# Substitutions in an antibody Fv against a DUF559 protein

The target is a DUF559 domain-containing protein from Pseudonocardiaceae.

Target sequence: MVDACRRLSRRIRLTTAHWNVTLASADGVIIGRPDAWYDDVGLAWEIDSRAFHYGPRDYERTLARNSRYAAAGILVVQTLPARLRDNPEAVAAELEKAHRAAAARPRPPVRIVEGS

Starting Fv, numbered sequentially along each chain: VH: EVQLVESGAEVKKPGASVKVSCKASGYTFTNSYMHWVRQAPGQRLEWMGWIYIYVDVTKYSQKFQDRVTITRDTSASTAYMELSSLRSEDTAIYYCAREYRGNSLPSSSSDDKYRFYWGQGTLVTVSS VL: QSALTQPASVSGSPGQSITISCTGTSSDVVNLYYVSWFQQHPGKAPKLMLYDVSKRPSGVSSRFSGSKSGNTASLTISGLQAEDEADYYCSSYDGNNKRVFGGGTKLTVL

Predicted complex (target, then binder):
């Protein structure tokens, strides 16, 4: 799943992404581990592979993660694998719009945890 | 070996426009912001605006927003600042400056010395 | 009026430490988590001395340090040397993602 998303990301020529890195606030509080992180603008891309592991606990973890992203000021795009597969051009357009929005707004004070 | 090479000095008459170029090399042009900052003789630094290169997003100082246009040509690795309706008060050195806003840890190499890096400046003189 | 206020001048003797302040007018206006400091000698382009409050780029002397407390960022230069005589600017972002520069501080080494 990550490899297919990387191939699409390269086709649409967004800036360089960091894959599967752990993010923390300026104070060191762990925020999450997005599938892709566009560090220059502060954009997280989540490809919801949890569709194969969906359950009440998985849903609660996704809600908690999204709350941490929101509190940290992280702009998030969430994409279902099926949509990425069936309509990659629409996903690319959504990512490009989000990337523009992230570039225009204040970057959140978020850093990549070393060793992640 | 980041380089920002600005175009040469200009002399303009009031009412004209000037377009200053800033050619970049030695780094990934598209993942950076390019600022334009001016400094009149003996005066403070004055921010004019920035462009985020990849998606061509701009922000301008309120003071200049009616007269400044910042653009880029990614195939030429060059940013531009155009200031219209020039007056004598626009006589200044105009700097381009590259900023990488990512929070990646710098390597043991010296690339973070280029995190915010300035061109040599372009003198624009407006005289009647 | 600039949203970042610096003293117009500071002075010190060789070997002393000095501190240059940079105070935001309102936390809603300026984000001091991203404050950078620039040194400018006469006739030269500015040079980055510190970014993200306290991070020192490679090639900058450890005599330069930065801190932030409340709505004020500070640049401290220890062991003052004659070459430290220059103008110093703080800069950060406002809430609209526009860059703000302080008015600059002239450092004189006596």
């Amino acid at each position: 799943m990550v490899d297919a998303c990387r191939r699409l990301s390269r086709r649409i020529r967004l800036t360089t992404a960091h894959w599967n890195v752990t993010l923390a606030s300026a104070d060191g509080v762990i925020i999450g581990r997005p599938d892709a992180w566009y560090d220059d603008v502060g954009l997280a891309w989540e490809i919801d592979s949890r569709a194969f592991h969906y359950g009440p606990r998985d849903y609660e973890r996704t809600l908690a993660r999204n709350s941490r992203y929101a509190a940290a000021g992280i702009l998030v795009v969430q994409t279902l694998p099926a949509r990425l597969r069936d309509n990659p051009e629409a996903v690319a357009a959504e990512l490009e719009k989000a990337h523009r929005a992230a570039a225009a707004r204040p970057r959140p004070p978020v850093r990549i945890v070393e060793g992640s | 070996e980041v380089q920002l090479v600005e175009s040469g000095a200009e002399v303009k008459k009031p009412g004209a426009s000037v377009k200053v170029s800033c050619k970049a090399s030695g780094y990934t042009f598209t993942n950076s912001y390019m600022h334009w900052v001016r400094q009149a003789p003996g005066q403070r630094l004055e921010w004019m605006g920035w462009i985020y290169i990849y998606v061509d997003v701009t922000k301008y100082s309120q003071k200049f927003q009616d007269r400044v246009t910042i653009t880029r040509d990614t195939s030429a690795s060059t940013a531009y600042m155009e200031l219209s309706s020039l007056r004598s008060e626009d006589t200044a050195i105009y700097y381009c400056a590259r900023e990488y806003r990512g929070n990646s840890l710098p390597s043991s190499s010296s690339d973070d010395k280029y995190r915010f890096y300035w061109g040599q400046g372009t003198l624009v003189t407006v005289s009647s | 009026q600039s949203a970042l206020t610096q003293p117009a001048s500071v002075s010190g003797s060789p070997g002393q430490s000095i501190t240059i302040s940079c105070t935001g007018t309102s936390s809603d206006v300026v984000n001091l988590y991203y404050v950078s400091w620039f040194q400018q000698h006469p006739g030269k382009a500015p040079k980055l001395m510190l970014y993200d409050v306290s991070k020192r780029p490679s090639g900058v002397s450890s005599r330069f340090s930065g801190s932030k407390s409340g709505n004020t960022a500070s640049l401290t230069i220890s062991g003052l040397q004659a070459e430290d005589e220059a103008d110093y600017y703080c800069s950060s972002y406002d809430g609209n993602n526009k860059r703000v520069f302080g008015g600059g501080t002239k450092l004189t080494v006596l």

Every structure and outcome here is a model's prediction, not a laboratory measurement.

## Round 1

Heavy-chain Tyr54 hydrogen-bonds to the target backbone at Ile12, Arg13 and Leu14, while heavy-chain Asn103 bonds to target Asp39 and Val110. What do Tyr54→Phe and Asn103→Ser do together?

Prediction: The pair ranks higher than the starting design and becomes the parent for further substitutions. Phe54 loses those bonds but lies against target Arg13, Leu14, Thr15 and His99. Ser103 trades the Val110 bond for one to the target's Ile112 backbone and adds a second to Asp39. Heavy-chain Lys59 also gains a bond to the target's Ala104 backbone. Neither substitution can be credited alone.

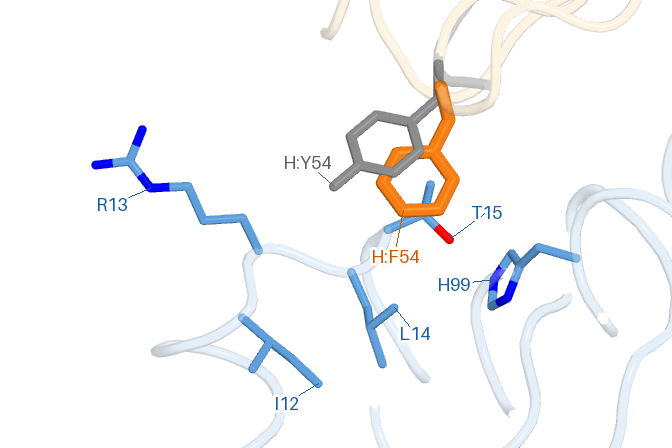
Heavy-chain Tyr54→Phe, with the old side chain gray, the new one orange, and target Ile12 to Thr15 and His99 blue. In every panel, a dashed line is a polar contact in that particular model; a bond that most other predictions lack is treated as absent in the text.

## Round 2

Light-chain Asn97, in CDR-L3, hydrogen-bonds to the target backbone at Ala103 and Arg105, where a helix ends. How does Asn97→Leu fare?

Prediction: It scores far below the parent and is dropped. Leucine touches target Ala104 and Arg105 but makes neither bond, and contacts from heavy-chain Lys59 to target Ala104 and light-chain Tyr34 to target Pro109 disappear. This exposed backbone probably needs a polar partner.

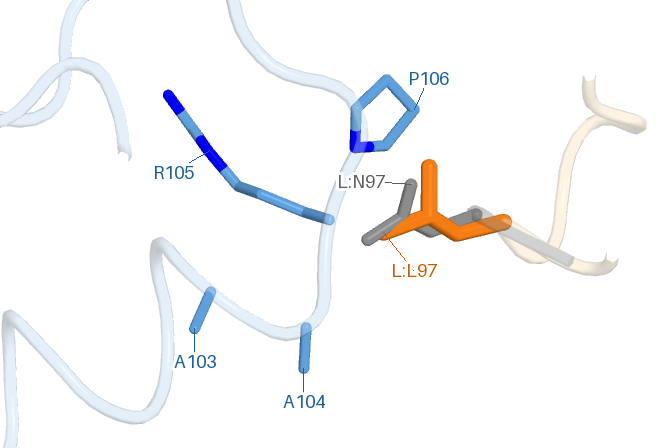
Light-chain Asn97→Leu beside target Ala103 to Pro106.

## Round 3

Heavy-chain Ser103, in CDR-H3, bonds to target Asp39 and Ile112 and rests against Arg111. What follows from Ser103→Asp?

Prediction: The ranking is essentially unchanged, and serine stays. Aspartate loses the side-chain bond to Asp39 but keeps the other contacts, suggesting that this bond is dispensable.

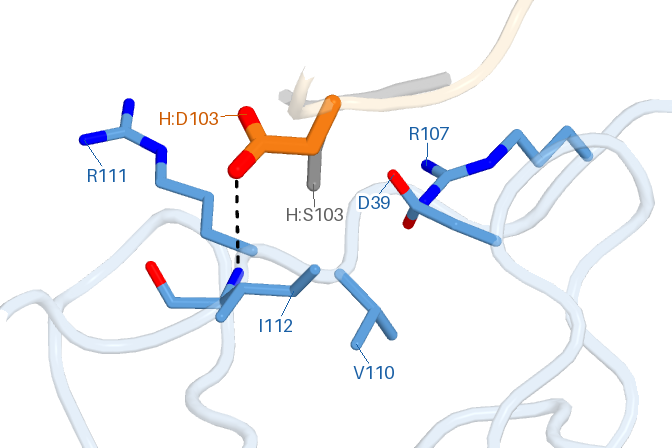
Heavy-chain Ser103→Asp with target Asp39, Arg111 and Ile112.

## Round 4

Light-chain Asn96 only grazes target Ala104. Does Asn96→Leu matter?

Prediction: The variant scores about level with the parent and is not kept. Leucine makes the same glancing contact, so this position probably contributes little.

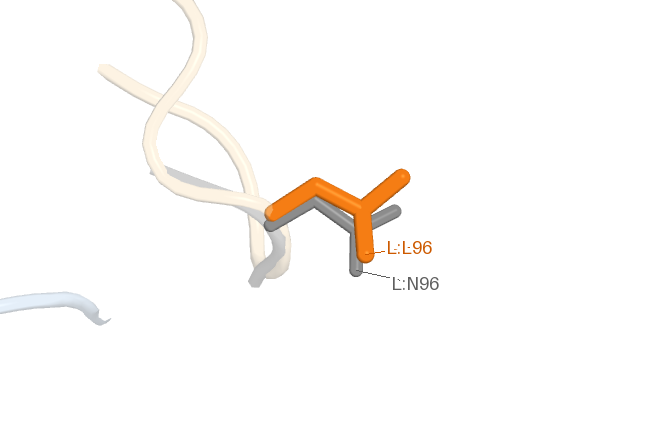
Light-chain Asn96→Leu, with no target residue near enough to draw.

## Round 5

Heavy-chain Tyr52, in CDR-H2, hydrogen-bonds to target Asp40 and sits against Val41 and Ala103. What is the effect of Tyr52→Leu?

Prediction: It is predicted to destabilize the complex greatly, so tyrosine stays. The model can no longer place the antibody reliably. Leucine lacks both the hydroxyl and the flat ring, and either loss could be responsible.

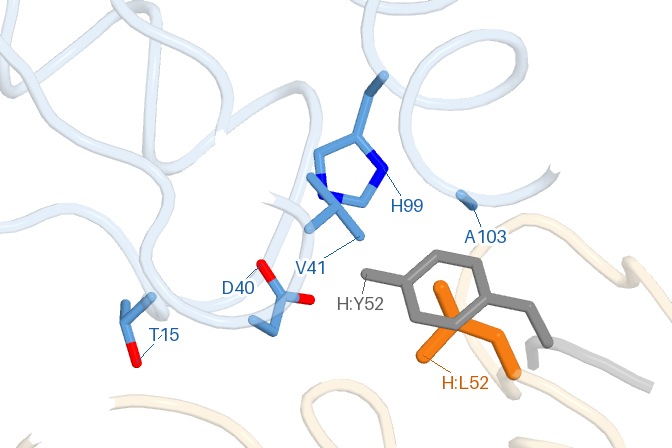
Heavy-chain Tyr52→Leu among target Asp40, Val41 and Ala103.

## Round 6

Light-chain Tyr93 leans on Pro106 in a target loop. How does Tyr93→Gln compare?

Prediction: It ranks alongside the parent, which is retained. Glutamine has no lasting contact with the target, so the ring's contact with proline appears to add little.

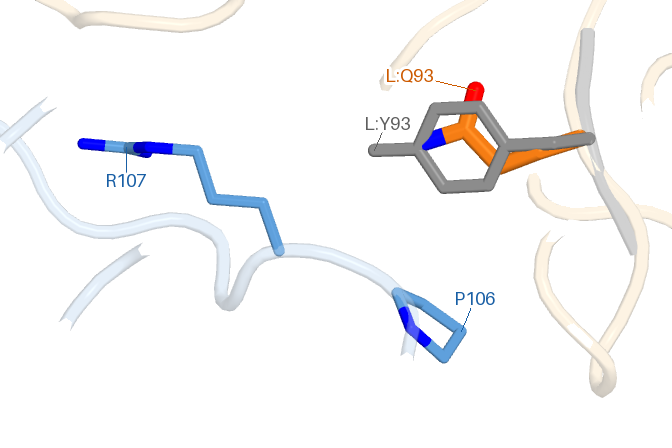
Light-chain Tyr93→Gln near target Pro106 and Arg107.

## Round 7

Heavy-chain Phe54 covers target Arg13, Leu14, Thr15 and His99. What happens with Phe54→Ser?

Prediction: The score hardly moves, and phenylalanine is kept. Serine merely brushes Thr15, so a large ring seems unnecessary here despite the surface it covers.

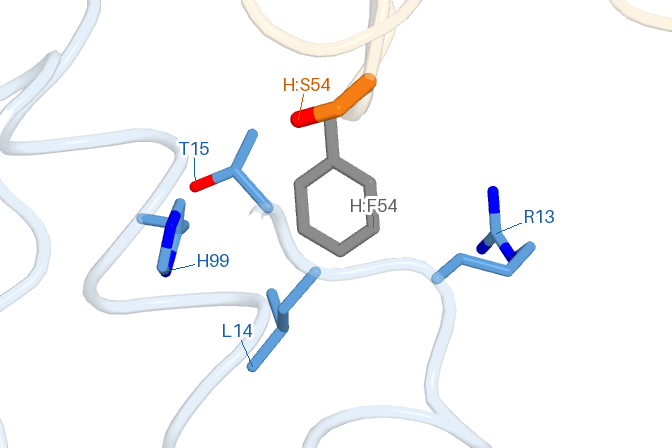
Heavy-chain Phe54→Ser facing target Arg13, Leu14, Thr15 and His99.

## Round 8

Besides its bonds to the target backbone, light-chain Asn97 touches target Ala104, Arg105 and Pro106. Where does Asn97→Phe rank?

Prediction: It ranks far lower, and asparagine remains. The ring meets Arg105 and Pro106, but the hydrogen bonds vanish and light-chain Tyr34 again loses target Pro109. As with leucine, hydrophobic contact apparently cannot replace the amide's bonds.

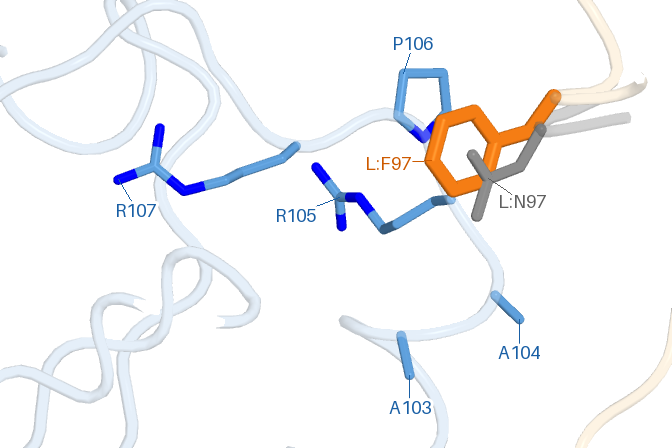
Light-chain Asn97→Phe alongside target Ala103 to Arg107.

## Round 9

Heavy-chain Ser104, in CDR-H3, bonds through its backbone to target Asp39. What does Ser104→Lys do?

Prediction: This substitution is predicted to stabilize the complex, and the variant becomes the parent. Lysine keeps the backbone bond and reaches Ile112 on a target strand. Its long hydrocarbon stem probably supplies nonpolar contact that serine is too short to make.

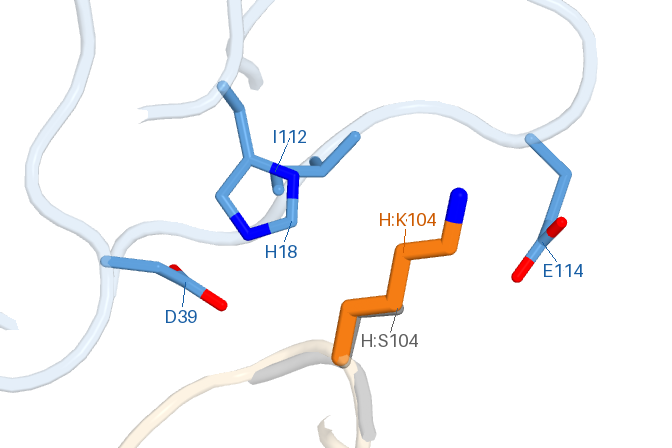
Heavy-chain Ser104→Lys with target His18, Asp39, Ile112 and Glu114.

## Round 10

Heavy-chain Val55 touches His99 and Arg100 on the target helix, and its backbone bonds to Arg100. How does Val55→Asn score?

Prediction: It roughly ties with the parent and is set aside. Asparagine holds Arg100 but loses His99. Heavy-chain Asp56 gains a salt bridge to target Arg100, while heavy-chain Tyr33 loses its packing against target Ala103. These changes may cancel.

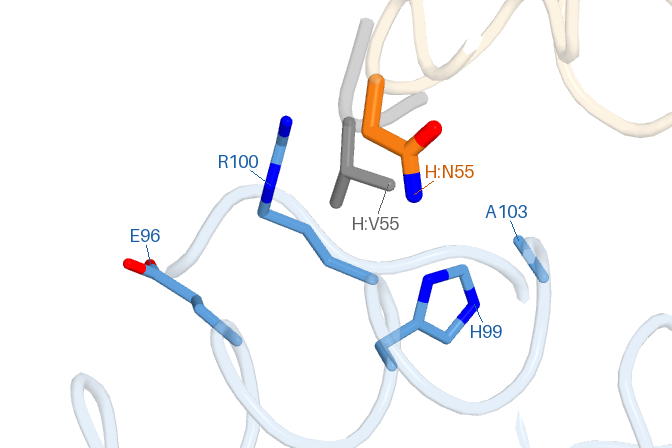
Heavy-chain Val55→Asn by target Glu96, His99, Arg100 and Ala103.

## Round 11

Heavy-chain Val57 rests on target Arg100. What comes of Val57→Tyr?

Prediction: There is no appreciable change in rank, and valine stays. Tyrosine contacts target Ala104 instead, a helical turn away, apparently an even exchange.

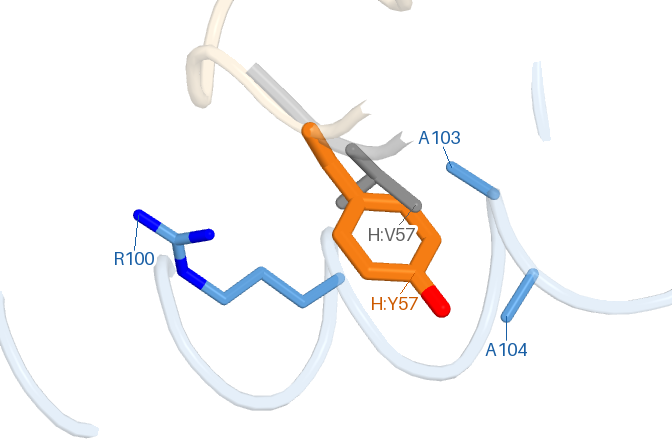
Heavy-chain Val57→Tyr near target Arg100, Ala103 and Ala104.

## Round 12

Light-chain Tyr93 still lies against target Pro106. What about Tyr93→Pro?

Prediction: Variant and parent score much alike, so the parent continues. Proline makes no consistent target contact, while light-chain Tyr34 gains packing against target Pro108. As with glutamine, the ring at position 93 looks optional.

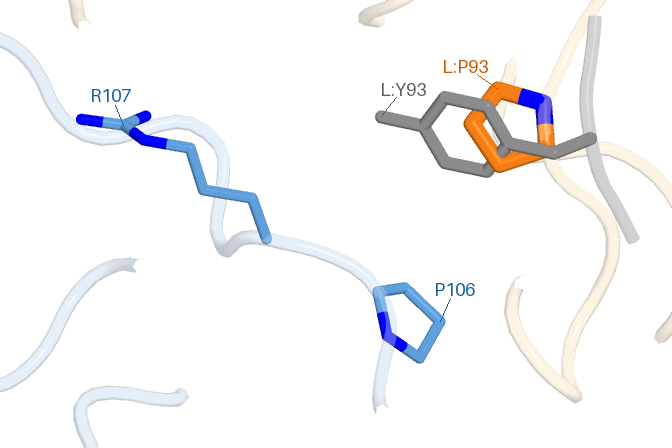
Light-chain Tyr93→Pro beside target Pro106 and Arg107.

## Round 13

Heavy-chain Tyr52 bonds to target Asp40 and touches Val41 and Ala103. Light-chain Tyr34 bonds to the target backbone at Arg107 and Pro108 and touches Pro109. How do Tyr52→Trp and Tyr34→His fare together?

Prediction: The pair scores far below the parent and is discarded. No dependable binding arrangement emerges. Both substitutions remove a hydroxyl and reshape a ring, which could disrupt those bonds, but their effects cannot be separated.

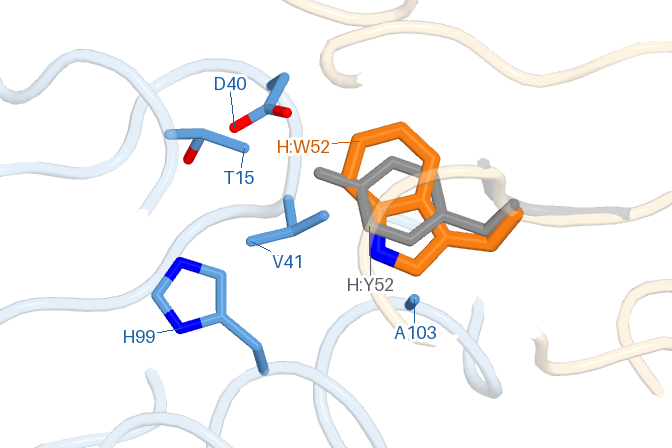
Heavy-chain Tyr52→Trp laid onto the parent's pose, with target Asp40, Val41 and Ala103.

## Round 14

Heavy-chain Asn31 skims target Asp40, and heavy-chain Val55 contacts target His99 and Arg100. What results from combining Asn31→Thr with Val55→Asn?

Prediction: The combination ranks about even with the parent and is not adopted. Thr31 touches target Thr15, and the contact changes of round 10 recur. Since Val55→Asn alone is also neutral, threonine probably adds little.

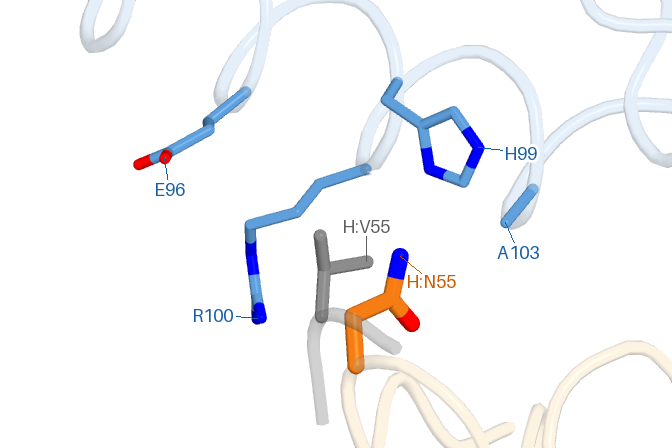
Heavy-chain Val55→Asn with target Glu96, His99, Arg100 and Ala103.

## Which design ranks highest?

The round 9 design does, carrying heavy-chain Tyr54→Phe, Asn103→Ser and Ser104→Lys. It scores far above the start, and its interface is predicted with confidence.

Final sequence: VH: EVQLVESGAEVKKPGASVKVSCKASGYTFTNSYMHWVRQAPGQRLEWMGWIYIFVDVTKYSQKFQDRVTITRDTSASTAYMELSSLRSEDTAIYYCAREYRGSKLPSSSSDDKYRFYWGQGTLVTVSS VL: QSALTQPASVSGSPGQSITISCTGTSSDVVNLYYVSWFQQHPGKAPKLMLYDVSKRPSGVSSRFSGSKSGNTASLTISGLQAEDEADYYCSSYDGNNKRVFGGGTKLTVL

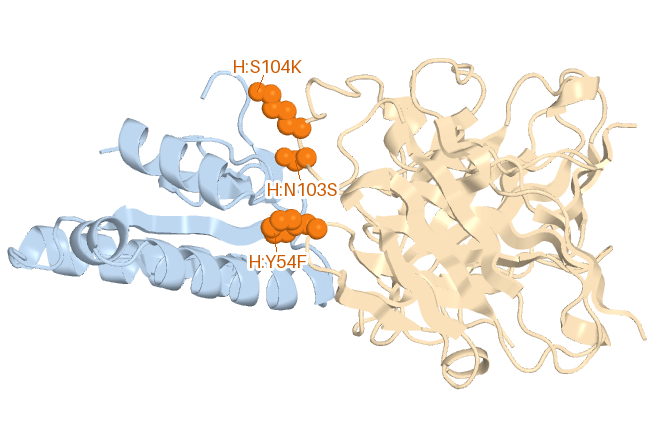
The final complex, with the target pale blue, the binder pale orange and side chains that differ from the start as orange spheres.

## What does this target want from a binder?

The predictions favor two anchors: tyrosine at heavy-chain 52, bonding to target Asp40, and asparagine at light-chain 97, bonding to the target backbone at Ala103 and Arg105. They also favor a long side chain, lysine, at heavy-chain 104 to reach target Ile112. Heavy-chain Phe54 and Ser103 are favored as a pair, although serine at 54 or aspartate at 103 does about as well.

Heavy-chain 31, 55 and 57 and light-chain 93 and 96 tolerate the substitutions tried, without gain. The predictions argue against leucine or phenylalanine at light-chain 97, leucine at heavy-chain 52, and heavy-chain Trp52 combined with light-chain His34.